The target is a DUF148 domain-containing protein from Salipaludibacillus, and the binder is a nanobody; each chain is numbered sequentially from the first residue shown.

Target sequence, possibly one domain of the full protein: MSIWCALLLTVNILTPEVNAYSENTALYLFAEQDEESVEDLLQQESMKPHIDYYFELLISKHRPDLLEEWLEVERDREAIYKKIKAYSNDEYEKILKSISNEWYENHAKMHERLLAAVKERNNEKIKLSLGHLCSLKKTWNEEVKTIIKEL

Starting nanobody, the first parent: QVQLQESGGGLVQAGGSLRLSCTTSGLKFFLYDGSWFRQAPGEEREFVGAIKMITGSTDYADSVKGRFTISRDNAKNTFYLQMNSLKTEDTAVYYCAAKLSPLWGFPKNLVYWGQGTQVTVSS

Computed backbone of the complex, before any changes:
Amino acid sequence: MSIWCALLLTVNILTPEVNAYSENTALYLFAEQDEESVEDLLQQESMKPHIDYYFELLISKHRPDLLEEWLEVERDREAIYKKIKAYSNDEYEKILKSISNEWYENHAKMHERLLAAVKERNNEKIKLSLGHLCSLKKTWNEEVKTIIKEL
Amino acid sequence: QVQLQESGGGLVQAGGSLRLSCTTSGLKFFLYDGSWFRQAPGEEREFVGAIKMITGSTDYADSVKGRFTISRDNAKNTFYLQMNSLKTEDTAVYYCAAKLSPLWGFPKNLVYWGQGTQVTVSS
Repeated sequence: MSIWCALLLTVNILTPEVNAYSENTALYLFAEQDEESVEDLLQQESMKPHIDYYFELLISKHRPDLLEEWLEVERDREAIYKKIKAYSNDEYEKILKSISNEWYENHAKMHERLLAAVKERNNEKIKLSLGHLCSLKKTWNEEVKTIIKEL
Repeated sequence: QVQLQESGGGLVQAGGSLRLSCTTSGLKFFLYDGSWFRQAPGEEREFVGAIKMITGSTDYADSVKGRFTISRDNAKNTFYLQMNSLKTEDTAVYYCAAKLSPLWGFPKNLVYWGQGTQVTVSS
């Protein structure tokens, strides 16, 4: 119950489809007891179109010059996802370990900065953060494509 | 090959304190969020709290807020549950889990569980 309310409160564009997931507490044996894990899993899959559209709107408002590049980067990312979705856990862990720690640190920092900038309604910080995030996503695509060829 | 191992469980008197550790191996630690769950006999497993390894941000179930604290040590690939002001209703098997953070946007759900450690709070 509270997890569903938190989901609705944390995503501005979400529809109020709160009760559907109480039945799916068996996202494995401990889905109900692992409320944050369950919500994160369901949020990734069912929320992806909402999150994608949110970023498209945010970029359209603050960095329209990046919109074409952003959409291309996201299409490349989706193609990579289709390819690696069937990988074993061991293969997936190899990809995760091969991407540089610096990339992960920068990506986390940019998301944190973007969140803070949005909370403040600071347009200049939003513009800067979106530019950096786009560049990081492009780098990720390039690195993972290289790793996949070596697998 | 990924392993999580709880330690630090045991018997403690009500009002006392206990610190659980979850030591991880075979994963890149800071990419994961750590969490603690507990299960008392005859009850469903319940969420206790979680930590984002990359930032150190924490979240807790209402039943343990103010009494339990989660922390991590990236150098030791370990995260902890500090339990203070223990009550008899805290008696349970405590499980740690590591879940690949959704922050990274990867499509595969990677979740790993420990074996559990018993915590018993006597009156």

None of the nanobodies described here has been made or tested: the structures are computed, and every statement about binding is a prediction.

The first mutant carries L100P, a change in CDR3. It is predicted to bind much more weakly than the starting nanobody, which remains the parent. In the parent, Leu100 rests against Leu96 of the target, one nonpolar side chain against another. Pro100 has no lasting contact with the target, and the modelled pose shifts. The backbone hydrogen bond from the binder's Gly105 to the target's Tyr81 is lost, as is the contact of the binder's Phe30 with Tyr104, while Phe106 trades Tyr92 for Tyr81. New contacts from Lys28 to Tyr104 and from Pro107 to Lys85 do not make up for this. The loss of the leucine's nonpolar contact probably contributes to the weaker prediction.

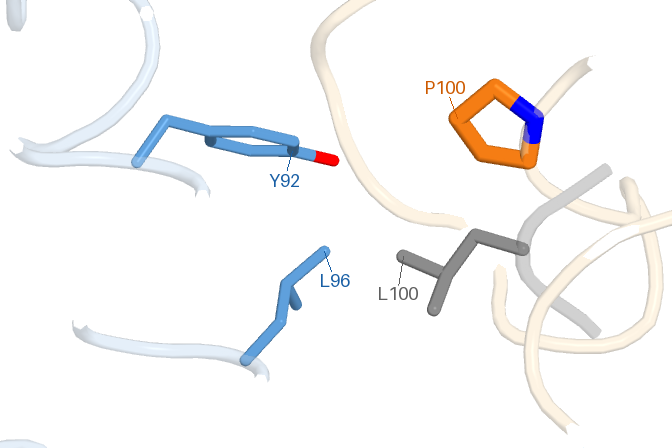
Close-up of L100P, with the old side chain in gray, the new one in orange, and the target's Tyr92 and Leu96 in blue. Dashes in these pictures mark polar contacts in a single prediction; the description keeps to bonds found in a majority of the models.

In the next mutant the change is G26E, in CDR1. The model sees no clear difference in binding, so the parent stays as it was. Position 26 reaches the target through its backbone, which hydrogen-bonds to Lys97, and that bond survives the change. The new glutamate side chain adds no listed contact of its own, despite the positive charge on Lys97 nearby. Elsewhere, the binder's Phe37 gains contact with the target's Phe30, and Lys28 loses one hydrogen bond, to the backbone of Ile99. Because the backbone does the work here, a new side chain may simply matter little.

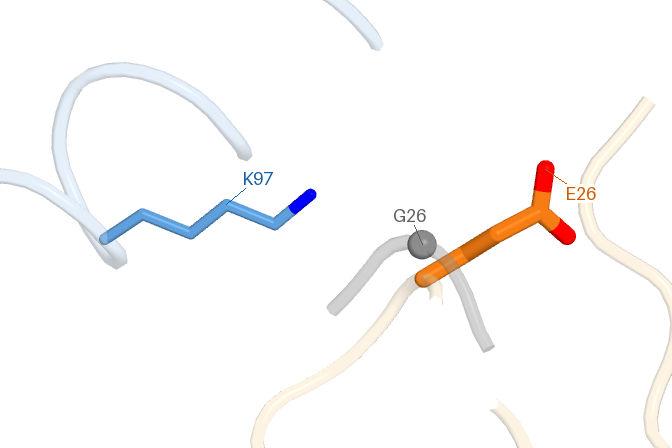
Close-up of G26E, with the target's Lys97.

Y112D replaces a tyrosine near the end of CDR3. This mutant is predicted to bind more weakly, and the parent is kept. Tyr112 hydrogen-bonds to Glu93 of the target; Asp112 makes no lasting contact. The binder's Tyr32 also loses its hydrogen bond to Glu93, and Leu31 comes away from Leu96. Gln1, through its backbone, and Leu27 now meet Glu93, and Lys28 touches Asn101, but the prediction is still worse. A likely reason is charge: aspartate and Glu93 are both negative, whereas tyrosine offers a neutral polar group.

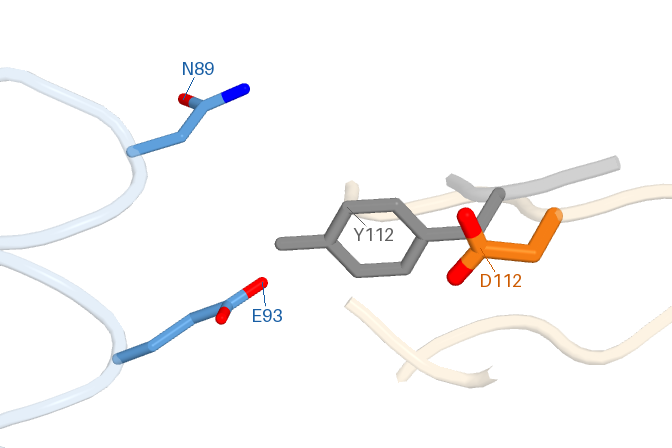
Close-up of Y112D, with the target's Asn89 and Glu93.

K28N, in CDR1, weakens binding in the prediction, and the parent does not change. The side chain of Lys28 hydrogen-bonds to the target backbone at Leu96, Lys97 and Ile99, and also to Asn101. Asn28 keeps the bonds to the backbone of Leu96 and to Asn101, but not those at Lys97 and Ile99. Around it, the binder's Phe30 moves from Tyr104 to Glu105, Pro107 leaves Ile84, and Lys99 gains contact with Leu29. Asparagine is polar but shorter than lysine, which may be why it satisfies fewer of these partners.

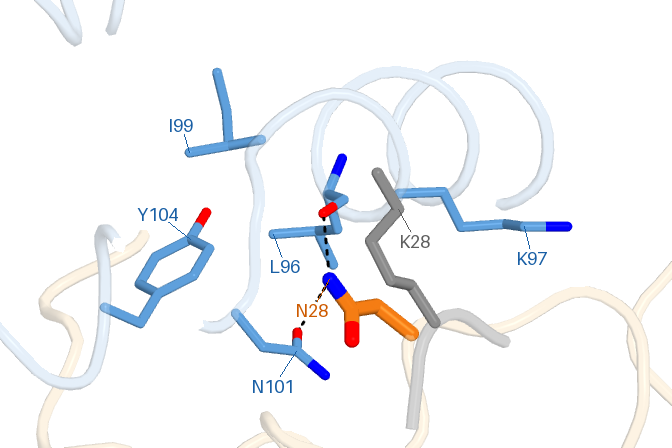
Close-up of K28N, with the target's Leu96, Lys97, Ile99, Asn101 and Tyr104.

With P107V, in CDR3, the mutant is again less likely to bind, by the model, and the parent stands. Yet the valine touches the same three target residues as the proline did: Tyr81, Ile84 and Tyr92. The shifted pose even adds contacts, from Leu100 to Tyr92 and from Leu110 to Glu93. Nothing in this list accounts for the weaker prediction, a reminder that more contacts do not guarantee a better design.

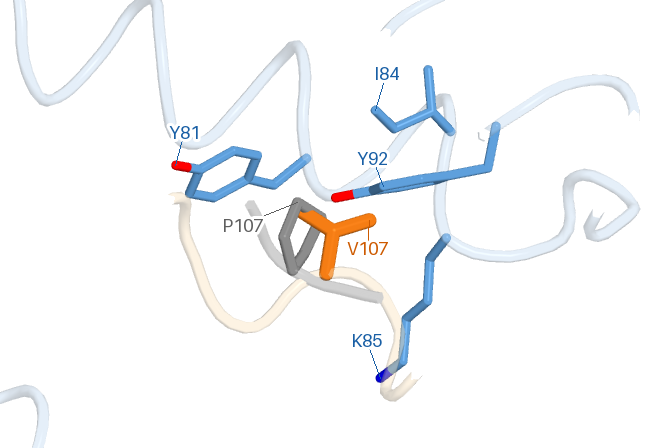
Close-up of P107V, with the target's Tyr81, Ile84, Lys85 and Tyr92.

The next change, F106I, sits beside that proline in CDR3. It is predicted to strengthen binding, and the mutant becomes the new parent. Ile106 meets the same target residues as Phe106 did, namely Tyr92, Leu96 and Trp140, so the nonpolar character of the contact is kept while the aromatic ring is gone. Neighbouring Pro107 actually loses its contacts with Ile84 and Tyr92. The gain is therefore not explained by the contacts; the most that can be inferred is that this nonpolar spot does not need an aromatic ring.

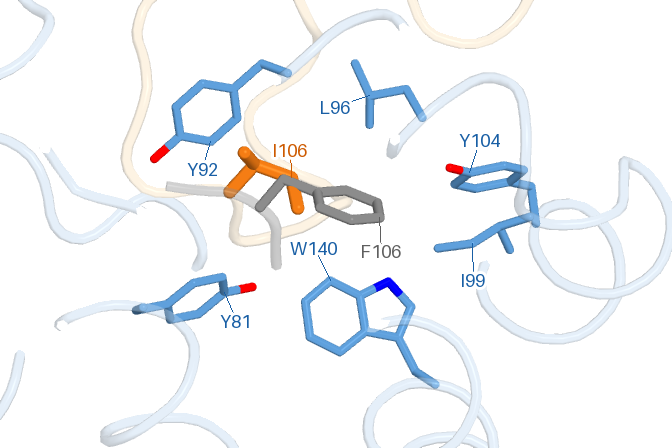
Close-up of F106I, with the target's Tyr81, Tyr92, Leu96, Ile99, Tyr104 and Trp140.

Made on the F106I parent, L110M swaps one nonpolar CDR3 side chain for another. Predicted binding is essentially unchanged, and the parent is retained. Leu110 lies against Asn89 and Tyr92 of the target. Met110 keeps both and extends to Glu93 and Leu96, while Leu103 gains contact with His107 and His111, and Pro107 with Tyr92. These additions bring no clear benefit. Methionine is close to leucine in size and polarity, which may be why the position accepts it.

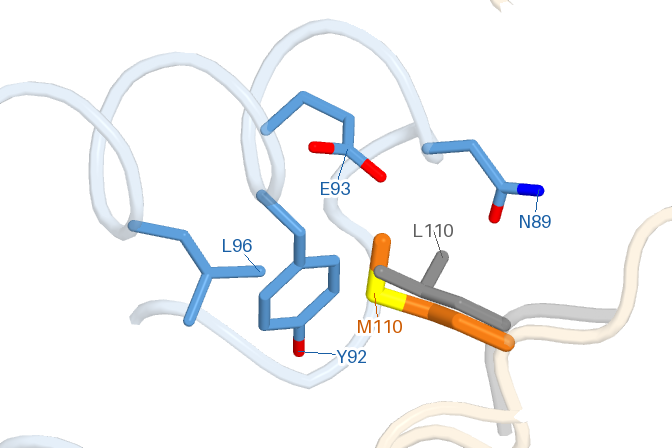
Close-up of L110M, with the target's Asn89, Tyr92, Glu93 and Leu96.

V111T changes the neighbouring CDR3 residue. The model again finds the mutant about equal to the parent, which is carried forward unaltered. Val111 has no lasting contact with the target, and Thr111 only grazes Gln33. With so little interface at this position, a swap between two side chains of similar size would be expected to have little effect, even though one is more polar.

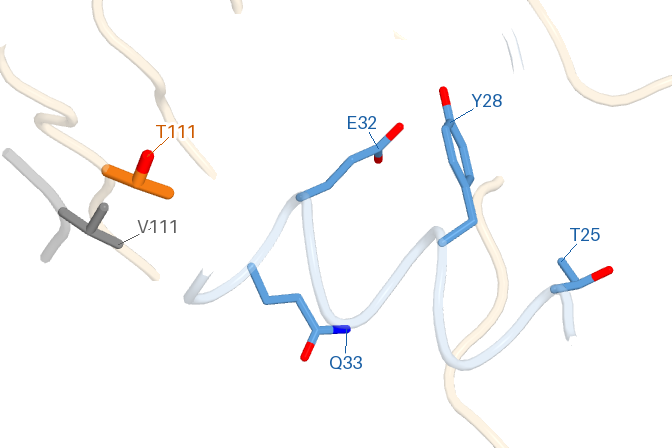
Close-up of V111T, with the target's Thr25, Tyr28, Glu32 and Gln33.

L110F returns to position 110 with an aromatic side chain. This mutant is predicted to bind much more weakly, and the parent remains. Phe110 touches Asn89 and Tyr92, just as Leu110 does, and the shifted pose gains a contact from the binder's Asp33 to the target's Phe30 and a hydrogen bond from Ser57 to Glu23. The contact list alone does not show the cost. Since methionine is tolerated here, the greater bulk of the phenylalanine ring is a plausible culprit, though not a proven one.

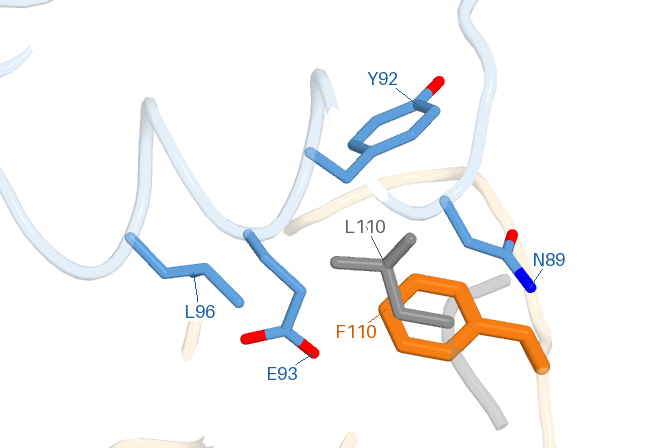
Close-up of L110F, with the target's Asn89, Tyr92, Glu93 and Leu96.

L103F enlarges another nonpolar residue of CDR3. Here the predicted strength of binding hardly moves, and the parent is unchanged. In this parent Leu103 makes only light contact with His107 and Ala108 of the target. Phe103 settles more firmly against Ala108 and reaches Met1, and Lys28 gains contact with Tyr104. The leucine contributes little to begin with, so this may be an edge of the interface where extra nonpolar surface neither helps nor harms much.

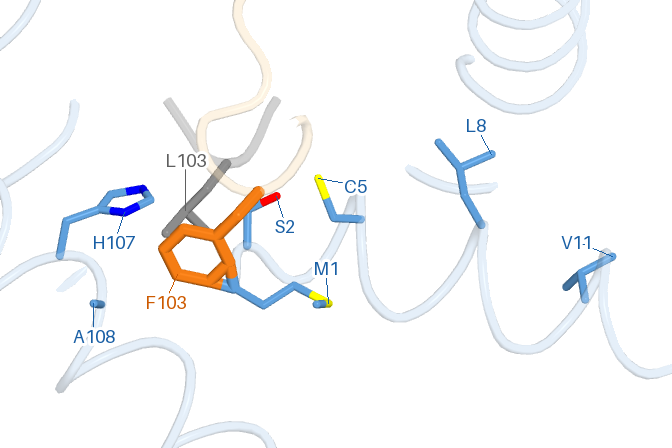
Close-up of L103F, with the target's Met1, Ser2, Cys5, Leu8, Val11, His107 and Ala108.

W104D puts a small, negatively charged side chain in place of a large aromatic one in CDR3. The mutant is predicted to bind more weakly, so the parent is kept. Trp104 lies against Tyr104 of the target, and its backbone hydrogen-bonds to Arg77. Asp104 keeps the backbone bond and forms salt bridges with Arg77 and Lys137, but gives up Tyr104. Other contacts go too: Val2 with Glu93, the side chain of Lys28 with the backbone of Lys97, and the backbone of Gly105 with Tyr81. Lys28 gains a backbone hydrogen bond to Glu93 and a contact with Tyr104, and the binder's Phe30 touches Glu105. The new charge pairs apparently do not repay the lost aromatic contact and the losses around it.

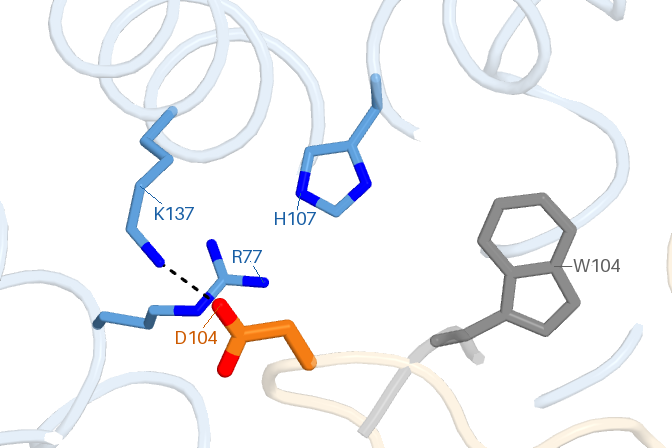
Close-up of W104D, with the old binder laid onto the new pose and the target's Arg77, His107 and Lys137.

I54F moves to CDR2, where an aromatic side chain replaces a smaller nonpolar one. This mutant is predicted to bind more tightly, and it replaces its parent. Ile54 only skims Ala108 of the target, whereas Phe54 lies firmly against both Ala108 and Glu105. Lys28 also picks up a contact with Tyr104. The larger nonpolar side chain probably helps by covering target surface that isoleucine leaves largely untouched.

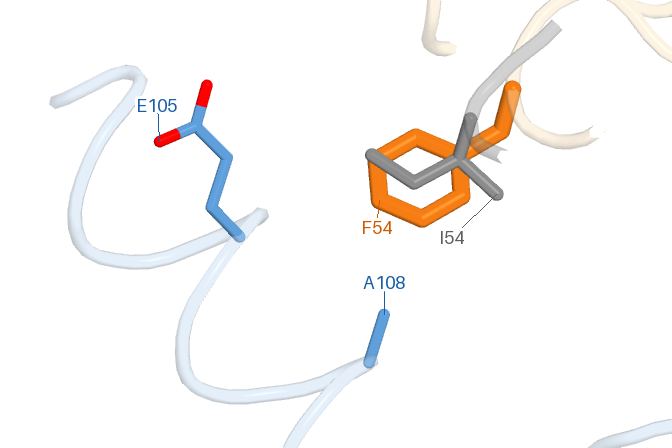
Close-up of I54F, with the target's Glu105 and Ala108.

Now on the parent that carries both F106I and I54F, Y32N alters CDR1. Binding is predicted to be far weaker, and the parent stays in place. Tyr32 hydrogen-bonds to Glu93 of the target, but Asn32 has no lasting contact there. Asparagine is polar too, so polarity alone does not seem to be enough; its smaller size may leave it short of Glu93.

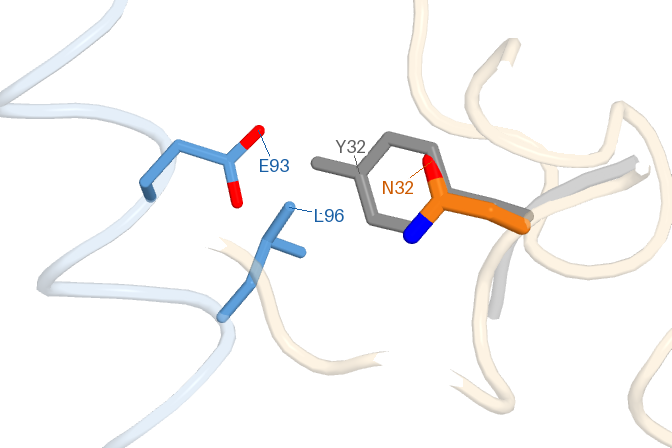
Close-up of Y32N, with the target's Glu93 and Leu96.

L31S, one position earlier in CDR1, makes a nonpolar side chain small and polar. The mutant is much less likely to bind, by the model, and the parent is kept. Leu31 sits against Leu96 and Tyr104 of the target. For the serine version the model does not settle on a reliable placement, so no new contacts can be described. Serine offers little nonpolar surface to those two residues, which fits the outcome.

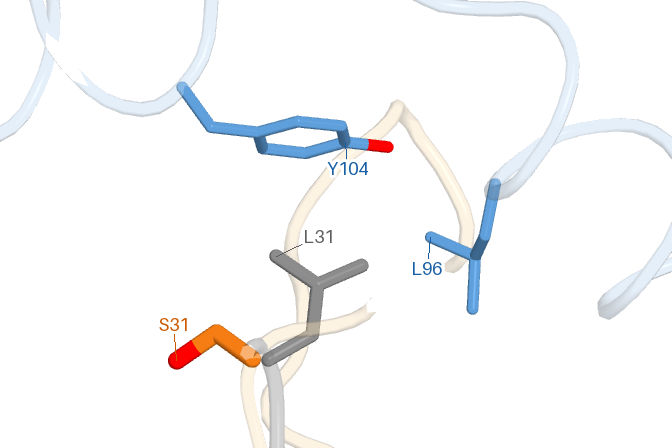
Close-up of L31S, with the mutant laid onto the parent's pose and the target's Leu96 and Tyr104.

L31Y tests a larger, aromatic side chain at the same position, on the same parent. It too is predicted to weaken binding greatly, and the parent is unchanged. The leucine contacts with Leu96 and Tyr104 are again the ones at stake, and again no trustworthy placement emerges for the mutant. Since both a smaller and a larger side chain fail in the model, the site may be selective for size as well as for nonpolar character.

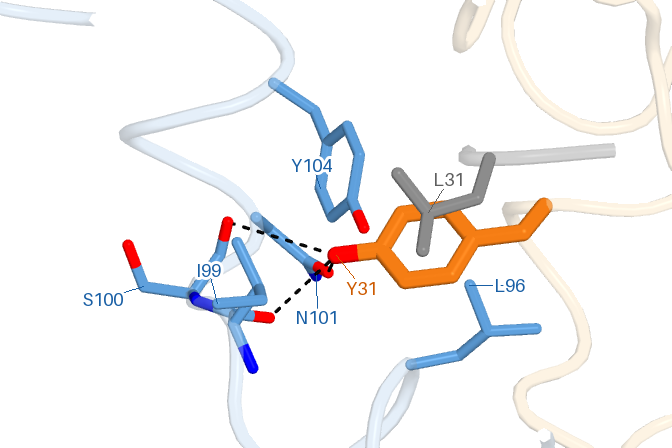
Close-up of L31Y, with the target's Leu96, Ile99, Ser100, Asn101 and Tyr104.

L27K introduces a positive charge near the start of CDR1. The model predicts a large loss of binding, and the parent goes forward as before. Leu27 only brushes Glu93 and Lys97 of the target, while Lys27 lies against Lys97. As the pose shifts, Val2 loses Glu93, the backbone of Gly26 loses its hydrogen bond to Lys97, and the binder's Phe37 loses the target's Phe30. Placing one positive charge beside another is a likely part of the problem.

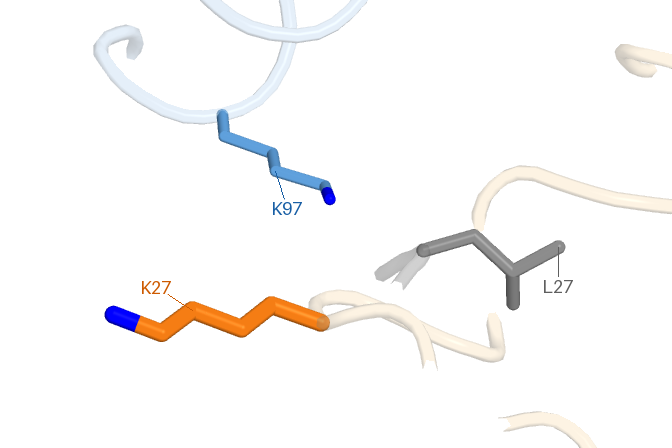
Close-up of L27K, with the old binder laid onto the new pose and the target's Lys97.

F30I, also in CDR1, exchanges an aromatic side chain for a smaller nonpolar one. The mutant is predicted to bind more weakly, leaving the parent as it was. The binder's Phe30 touches Asn101 and Tyr104 of the target; Ile30 keeps Asn101 but not Tyr104. Lys28 also loses its hydrogen bond to the backbone of Lys97. Isoleucine has less surface and no ring to set against Tyr104, which may explain the drop.

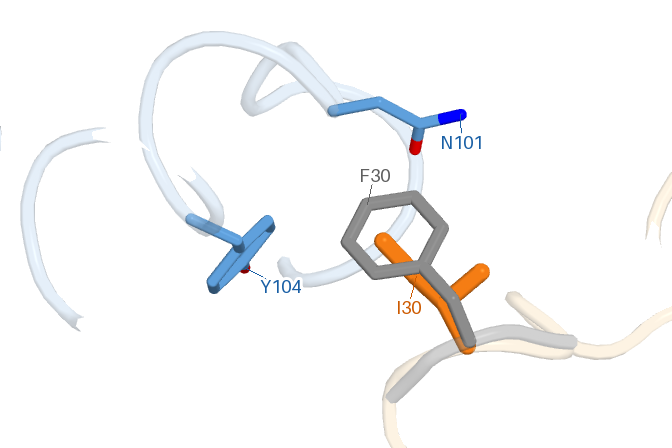
Close-up of F30I, with the target's Asn101 and Tyr104.

S35F places a bulky aromatic side chain at the end of CDR1. Predicted binding stays about level with the parent, so the change is not carried forward. Ser35 touches the target's Phe30, while Phe35 turns up against Tyr21 instead, and the binder's Phe47 loses its contact with Ala26. One contact gained against two lost gives no obvious reason for the even result; perhaps the larger nonpolar surface offsets the losses.

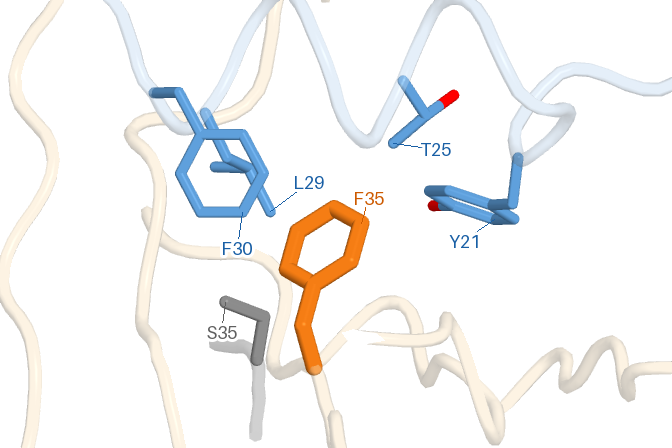
Close-up of S35F, with the target's Tyr21, Thr25, Leu29 and Phe30.

The best design is therefore the parent that carries F106I and I54F together. It is predicted to bind much more tightly than the starting nanobody, with a confidently modelled interface.

Final nanobody: QVQLQESGGGLVQAGGSLRLSCTTSGLKFFLYDGSWFRQAPGEEREFVGAIKMFTGSTDYADSVKGRFTISRDNAKNTFYLQMNSLKTEDTAVYYCAAKLSPLWGIPKNLVYWGQGTQVTVSS

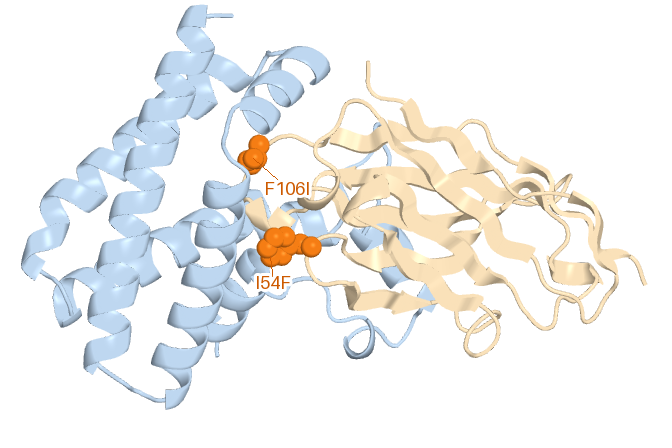
The whole final complex, with the target in pale blue, the binder in pale orange, and the side chains that differ from the start shown as orange spheres.

Taken together, the predictions favor a binder that presents a largely nonpolar surface, with a few well-placed polar groups, to the target's helical residues from Tyr81 to Ala108. CDR1 carries much of this. Position 31 favors leucine against Leu96 and Tyr104, since both serine and tyrosine are predicted to be very costly. Position 30 favors an aromatic side chain beside Asn101 and Tyr104, and position 28 a lysine long enough to reach the target's backbone around Lys97 and Ile99. Glu93 is best met by neutral tyrosines at positions 32 and 112; asparagine at the first and aspartate at the second are both predicted to weaken binding.

In CDR3, position 100 favors leucine over proline, and position 104 favors tryptophan over aspartate, even though the aspartate finds positive partners. Position 110 accepts leucine or methionine but not phenylalanine, so nonpolar character is not sufficient if the side chain is too bulky. Position 106 favors isoleucine over phenylalanine and position 107 proline over valine, for reasons the contacts do not reveal. In CDR2, position 54 favors phenylalanine, which covers Glu105 and Ala108.

Things to avoid, on these predictions, are a negative charge facing Glu93, a positive charge set against Lys97, and the loss of nonpolar contact with Leu96 or Tyr104. Positions 26, 35, 103 and 111 tolerate the single change tried at each, so they appear to be freer places to vary. Most positions were sampled only once, and the pose often shifted with the change, so these preferences are best treated as working hypotheses.